# Nanobody mutations at the surface of a Ruthenibacterium peptidase A1 domain-containing protein

The target was a peptidase A1 domain-containing protein from Ruthenibacterium.

Target sequence, possibly a single domain: MPFLITDSAAPIAPEALPALKLTEFCGRPARGCIYSYLKCYLHHGDFFYHITVFDETPPSTQCAAVALSGDVSASAWLSLRVGFHSPACLEIHMPASDGSAEVVKSLPCEDASRFSGGDEQGLYWGAQGIIPASVFQQVFGDVLHAGSVLMGNVFLYDTRERAFGAAFSVPADTAVPTNEGMQPLVIVPY

Starting nanobody, numbered sequentially along the chain: QVQLQESGGGLVQAGGSLRLSCAASGTTVGNHPNGWYRQAPGKEREFVAAILKKGSTFYADSVKGRFTISRDNAKNTVYLQMNSLKPEDTAVYYCAVYGYNPSIKKVEKYWGQGTQVTVSS

Here is the predicted structure of the unmutated complex.
């Protein structure tokens, strides 16, 4: 069953949204597998993201990434990348010859709002923000709406600590975000 | 098999123009992103321009406003129009296209052989 993204006429609080959990871990991270998830929704074509990472002391090299393609082949995709210590960055990626991602262009990107807190699962940091509708129009030629399908995945990674997690399965030696293993994210009415 | 044939390179004076062509077979250029890259002697290959499936275009800062990537889907051909050429544009220019390889279930990147562009002072 594909992950569903709600298209809403009104803002939705994160507490009302389903979580896309990162459950696919590669390698042997020095700090263990880190519980994290994405919550997201669509509002007037804008893609709202809310990432939560259960790491009390995130290294400066830790990044979360939301990778999205409006193209079923996913041969080009948007990567929204953010860390607790690093600003949000929005890039267009294409596969390199060696299977890694090549950054084709960095796009203007408003920084995410950061937050931190704690619950029964532990202490966390998070980041929330928007990928504007104009970005999807510019890159894929479409305004997102109910009925649209994105190919996507979500990552938490740190190449220095050799840590990698994803929402959907990727090849076993994956260490950085990739379009391999992207799954449909189906946009539905609220 | 994906095959790419680049043409249109040559020697040109600074301020001049050239149009590069990349004719593809074994893949449909309109179904995937396409790009132009260049490599000057002693340097790494660098990105020049890309055109995405739906026609959106992106350029390296060094060529923006002077170069235009385009695509003719009926001819399965990608173009690079290069205007206001400078000596620093001297390089071998490579076409890159993508195609789905069903044997490995992956989109792969394919390179042309390259075409030399030389811009004299």

All structures were predictions, and every binding outcome was computed from them rather than measured.

## CDR2 and the target's 138–142 stretch

Trial 1 changed the binder from K to R at position 54 and S to L at position 56. K54 had rested against target F140 and formed a salt bridge with D142, while S56 had hydrogen-bonded to the backbone of target Q138. Predicted affinity was lower, and the starting design remained the incumbent. R54 lay against target F140 and G141, and L56 against Q138 and V139. Both polar links were gone, as were the contacts of binder L52 and K53, and the added bulk probably could not compensate.

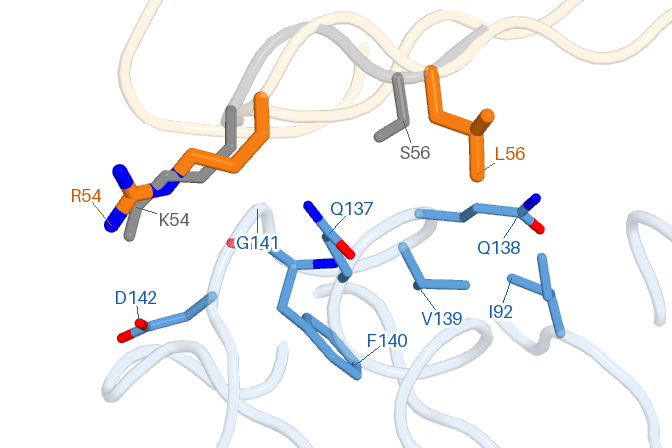
K to R at position 54 and S to L at position 56 near target Q138 through D142, with old side chains gray, new ones orange and target residues blue. Throughout, dashed lines are the polar contacts of just the one model drawn; only those that persist from model to model count as bonds in the text.

Trial 2 paired L to V at position 52 with S to L at position 56. L52 had touched target A76 and V139, near the bond from S56 to target Q138. The pair was predicted to be severely damaging. No reliable pose emerged, so contacts could not explain the result.

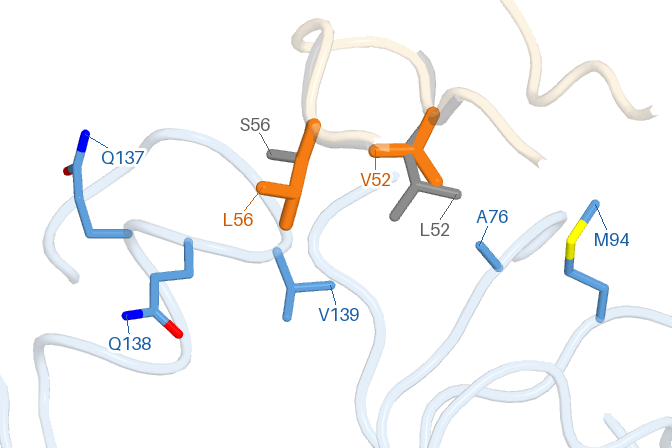
L to V at position 52 and S to L at position 56, with target A76, M94, Q138 and V139.

## Around the target's M94–A96 strand

Trial 3 made two CDR3 mutations, Y to W at position 98 and K to R at position 105. Y98 had covered target M94 and P95 and hydrogen-bonded to the P95 backbone; binder K105 had no lasting contact. Predicted affinity was much higher, and this design became the incumbent. W98 kept the same interactions, R105 found no partner, and binder S56 gained a bond to the target V139 backbone. The larger indole plausibly covered the patch better while still donating a hydrogen bond, although the mutations were not tested separately.

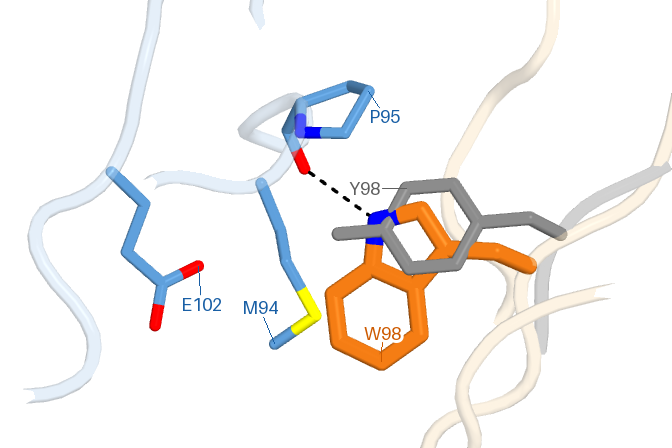
Y to W at position 98, with target M94, P95 and E102.

Trial 4 combined H to D at position 32, F to I at position 58 and E to T at position 108. H32 had hydrogen-bonded to target S75, F58 had touched target I92, Q138 and V139, and E108 had no consistent partner. The variant outperformed the incumbent in silico, and all three mutations were carried forward. D32 bonded to both S73 and S75 of the target, I58 met target I92 and K105, and T108 reached target S97. A carboxylate suits neighboring serine hydroxyls, but any of the three changes could have contributed.

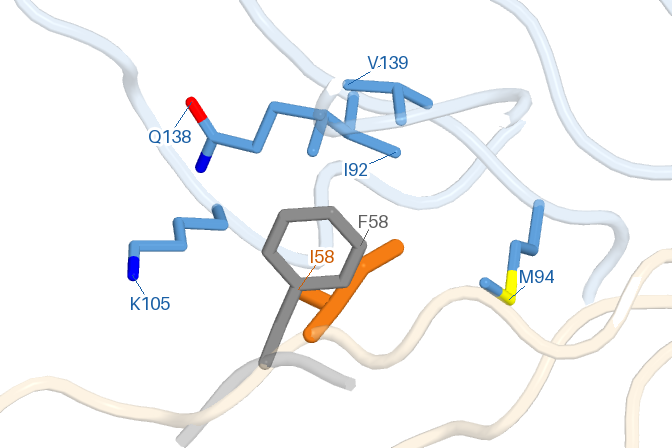
F to I at position 58, with target I92, K105, Q138 and V139.

Trial 5 introduced P to A at position 33, S to T at position 56 and V to T at position 107. P33 had contacted target S75 and M94, S56 the target V139 backbone, and V107 target S75. The set was predicted to be tolerated, with no clear gain, so the incumbent stayed. A33 only grazed target M94, T56 kept the hydrogen bond while leaning on V139, and T107 shifted to target P95. Small gains and losses may have cancelled.

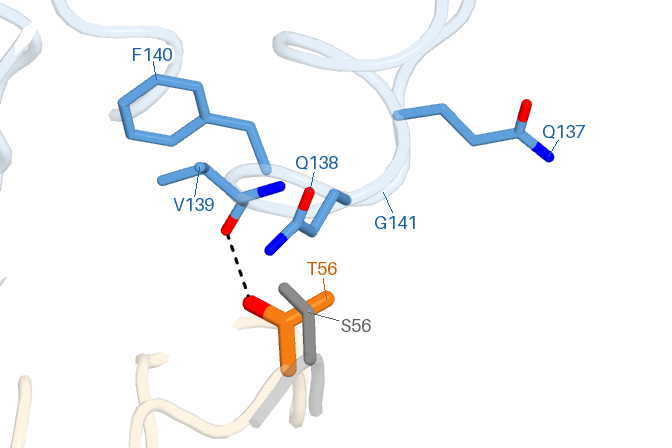
S to T at position 56, with target Q138, V139 and F140.

Trial 6 tested L to M at position 52 and K to R at position 109. L52 had sat against target A76 and V139. K109 had touched target A96, bonded through its backbone to S97 and formed a salt bridge with E102. This combination was computed to be favorable and became the incumbent. Both new residues retained those contacts, while M52 also reached target M94 and R109 added a backbone-to-backbone bond with A96. Flexible methionine may have filled the hydrophobic patch better, and arginine may have settled CDR3 against the strand.

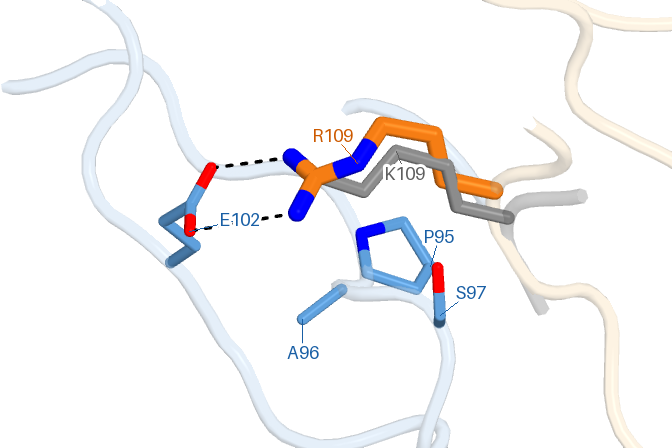
K to R at position 109, with target A96, S97 and E102.

Trial 7 changed A to V at position 50 and R to Y at position 109. A50 had only brushed target M94, whereas R109 had engaged target A96, S97 and E102. Predicted affinity was far lower. V50 pressed against target M94, which binder M52 no longer reached. Y109 stayed beside target A96 and S97 but lacked the backbone bonds and salt bridge. Losing the positive charge was a likely cost, possibly compounded by crowding at position 50.

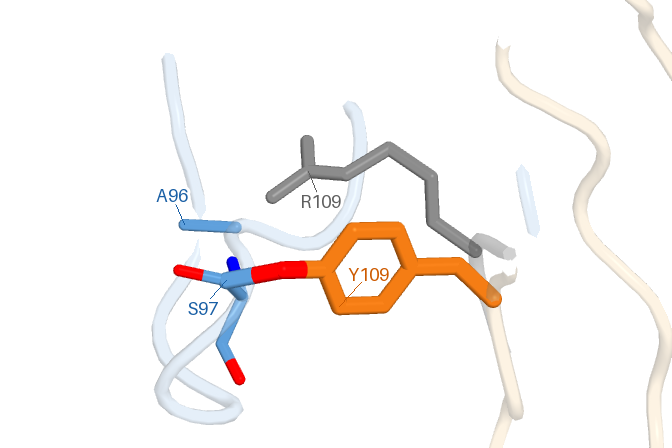
R to Y at position 109 near target A96 and S97, with the old binder overlaid on the new pose.

## CDR1, CDR2 and their target partners

Trial 8 made the mutations I to V at position 58 and I to L at position 104. I58 had contacted target I92, Q138 and V139, and I104 had touched target D98. Predicted affinity was essentially unchanged, and the incumbent was kept. V58 held only target I92, while L104 still met D98, suggesting that the contacts from position 58 to the helix were dispensable.

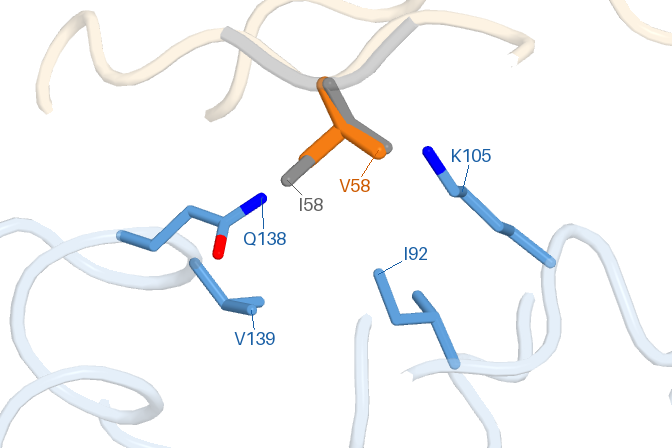
I to V at position 58, with target I92, Q138 and V139.

Trial 9 combined D to N at position 32 with S to D at position 56. D32 had bonded to target S73 and S75, and S56 to the target V139 backbone. The variant underperformed in silico. N32 scarcely reached S75, and D56 lay against target Q138 without the hydrogen bond. The neutral amide was probably a poorer partner for the serines, and aspartate normally cannot donate a bond to a backbone carbonyl as serine can.

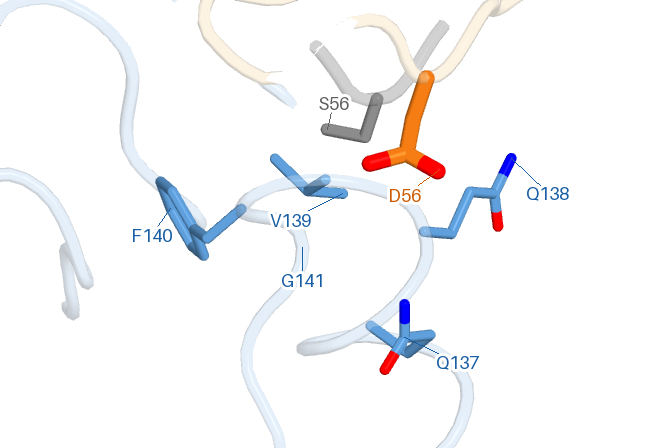
S to D at position 56, with target Q138, V139 and G141.

Trial 10 restored two starting residues, through M to L at position 52 and W to Y at position 98. M52 had spanned target A76, M94 and V139, and W98 had covered M94 and P95, bonding to the latter's backbone. The reversal was computed to be unfavorable. L52 traded target M94 for F140, and Y98 kept its packing but lost the hydrogen bond. This supported a role for close coverage of the strand, without showing which residue mattered more.

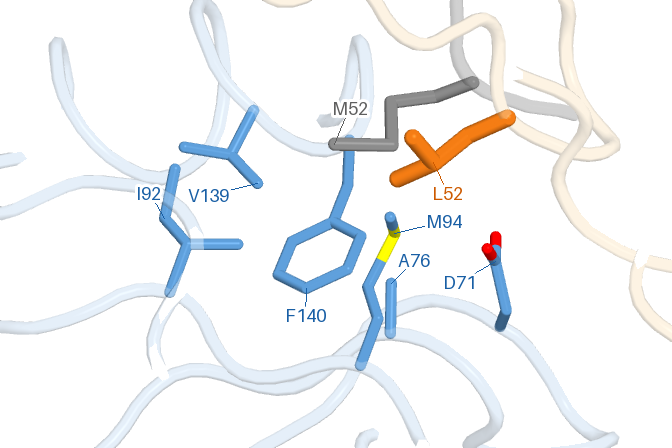
M to L at position 52, with target A76, M94, V139 and F140.

Trial 11 introduced D to T at position 32 and K to Y at position 54. D32 had held the target serines, while K54 had bonded to the target G70 backbone and paired with D142. Predicted affinity was lower than the incumbent's. T32 had no persistent contact, and Y54 merely skimmed target F140. Both sites appeared to prefer their charged partners.

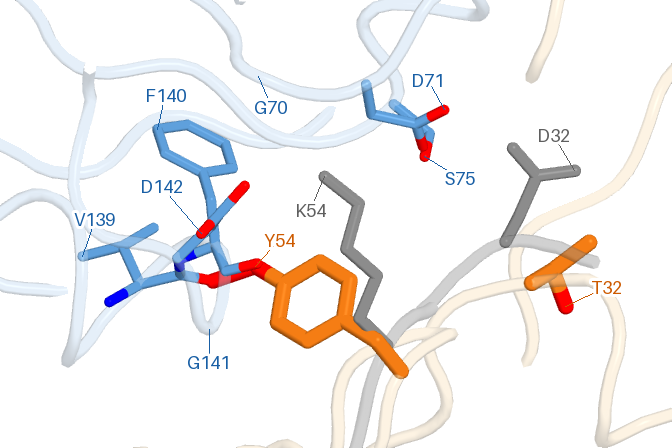
D to T at position 32 and K to Y at position 54, with target G70, S75, F140 and D142.

Trial 12 tested A to Y at position 50, K to N at position 54 and T to V at position 108. A50 had lain at the edge of target M94, K54 had linked target G70 and D142, and T108 had touched target S97. Together they were predicted to be highly damaging. Y50 contacted target M94 and V104, N54 bonded to the target F140 backbone, and V108 remained on S97. Binder I58 lost contacts, and Y59 lost its backbone bond to target K105. The bulky tyrosine may have displaced CDR2, adding to the loss of the salt bridge.

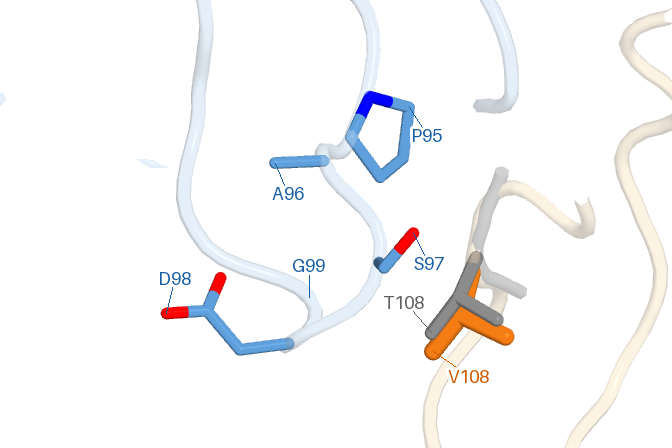
T to V at position 108, with target A96, S97 and D98.

## CDR3 and the neighboring loops

Trial 13 changed I to Y at position 58 and I to V at position 104. I58 had nestled against target I92, Q138 and V139, and I104 against target D98. The design underperformed in silico by a wide margin. Y58 kept I92 and bonded to the Q138 backbone, but binder V104 had no stable contact. Binder M52 also lost target A76 and V139, and K54 its bond to target G70, suggesting that the ring disturbed its neighbors.

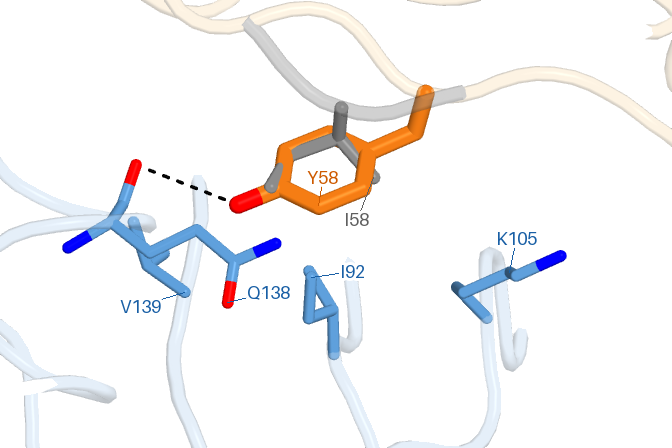
I to Y at position 58, with target I92, K105, Q138 and V139.

Trial 14 paired D to R at position 32 with K to Y at position 106. D32 had bonded to target S73 and S75, and K106 had formed a salt bridge with target E180. These mutations were computed to be unfavorable. Neither new residue engaged the target consistently, so the lost polar interactions were the likely cause.

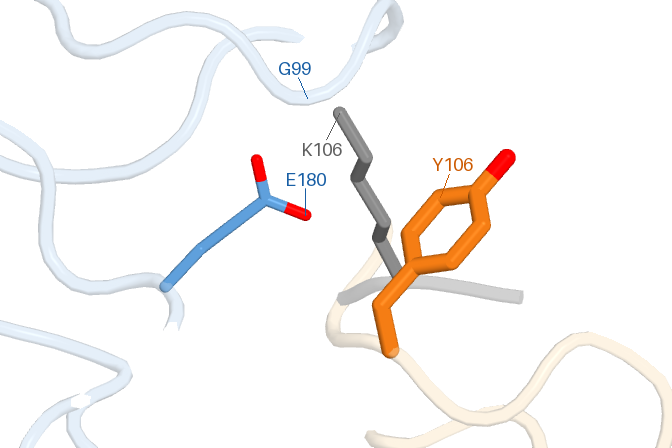
K to Y at position 106, with target G99 and E180.

Trial 15 combined W to G at position 98 with I to V at position 104. W98 had lain across target M94 and P95, and I104 had met target D98. Predicted affinity was lower. G98 made no lasting contact, and binder V104 hardly reached target D98. Removing the indole probably left the strand uncovered, though the shorter residue at 104 may have contributed.

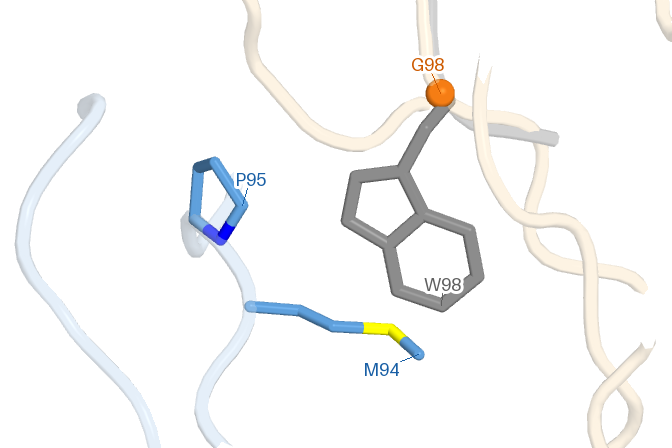
W to G at position 98, with target M94 and P95.

## The interface as a whole

The best design came from trial 6, with a confidently modelled interface and much higher predicted affinity than the start. It carried the new residues D32, M52, I58, W98, R105, T108 and R109.

Final nanobody: QVQLQESGGGLVQAGGSLRLSCAASGTTVGNDPNGWYRQAPGKEREFVAAIMKKGSTIYADSVKGRFTISRDNAKNTVYLQMNSLKPEDTAVYYCAVWGYNPSIRKVTRYWGQGTQVTVSS

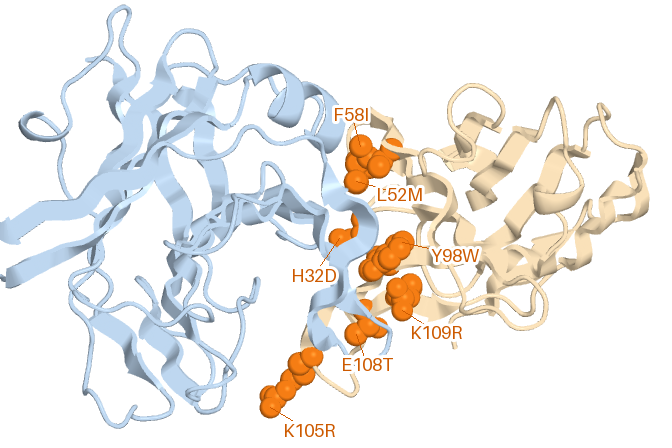
The final complex, with the target pale blue, the binder pale orange and side chains that differ from the start as orange spheres.

Because mutations came in groups, preferences at single positions remained inferences. The predictions favored a hydrophobic center on the binder: tryptophan at 98 over target M94 and P95, methionine at 52 among target A76, M94 and V139, and isoleucine or valine at 58 against target I92.

Around that center, they favored aspartate at 32 for target S73 and S75, and serine or threonine at 56 for the target V139 backbone. Binder K54, K106 and R109 supplied positive charges for target D142, E180 and E102, respectively. The predictions disfavored designs that enlarged A50, placed tyrosine at 58, shortened 52 or 104 to valine, stripped the ring from 98, or gave up these hydrogen bonds and salt bridges.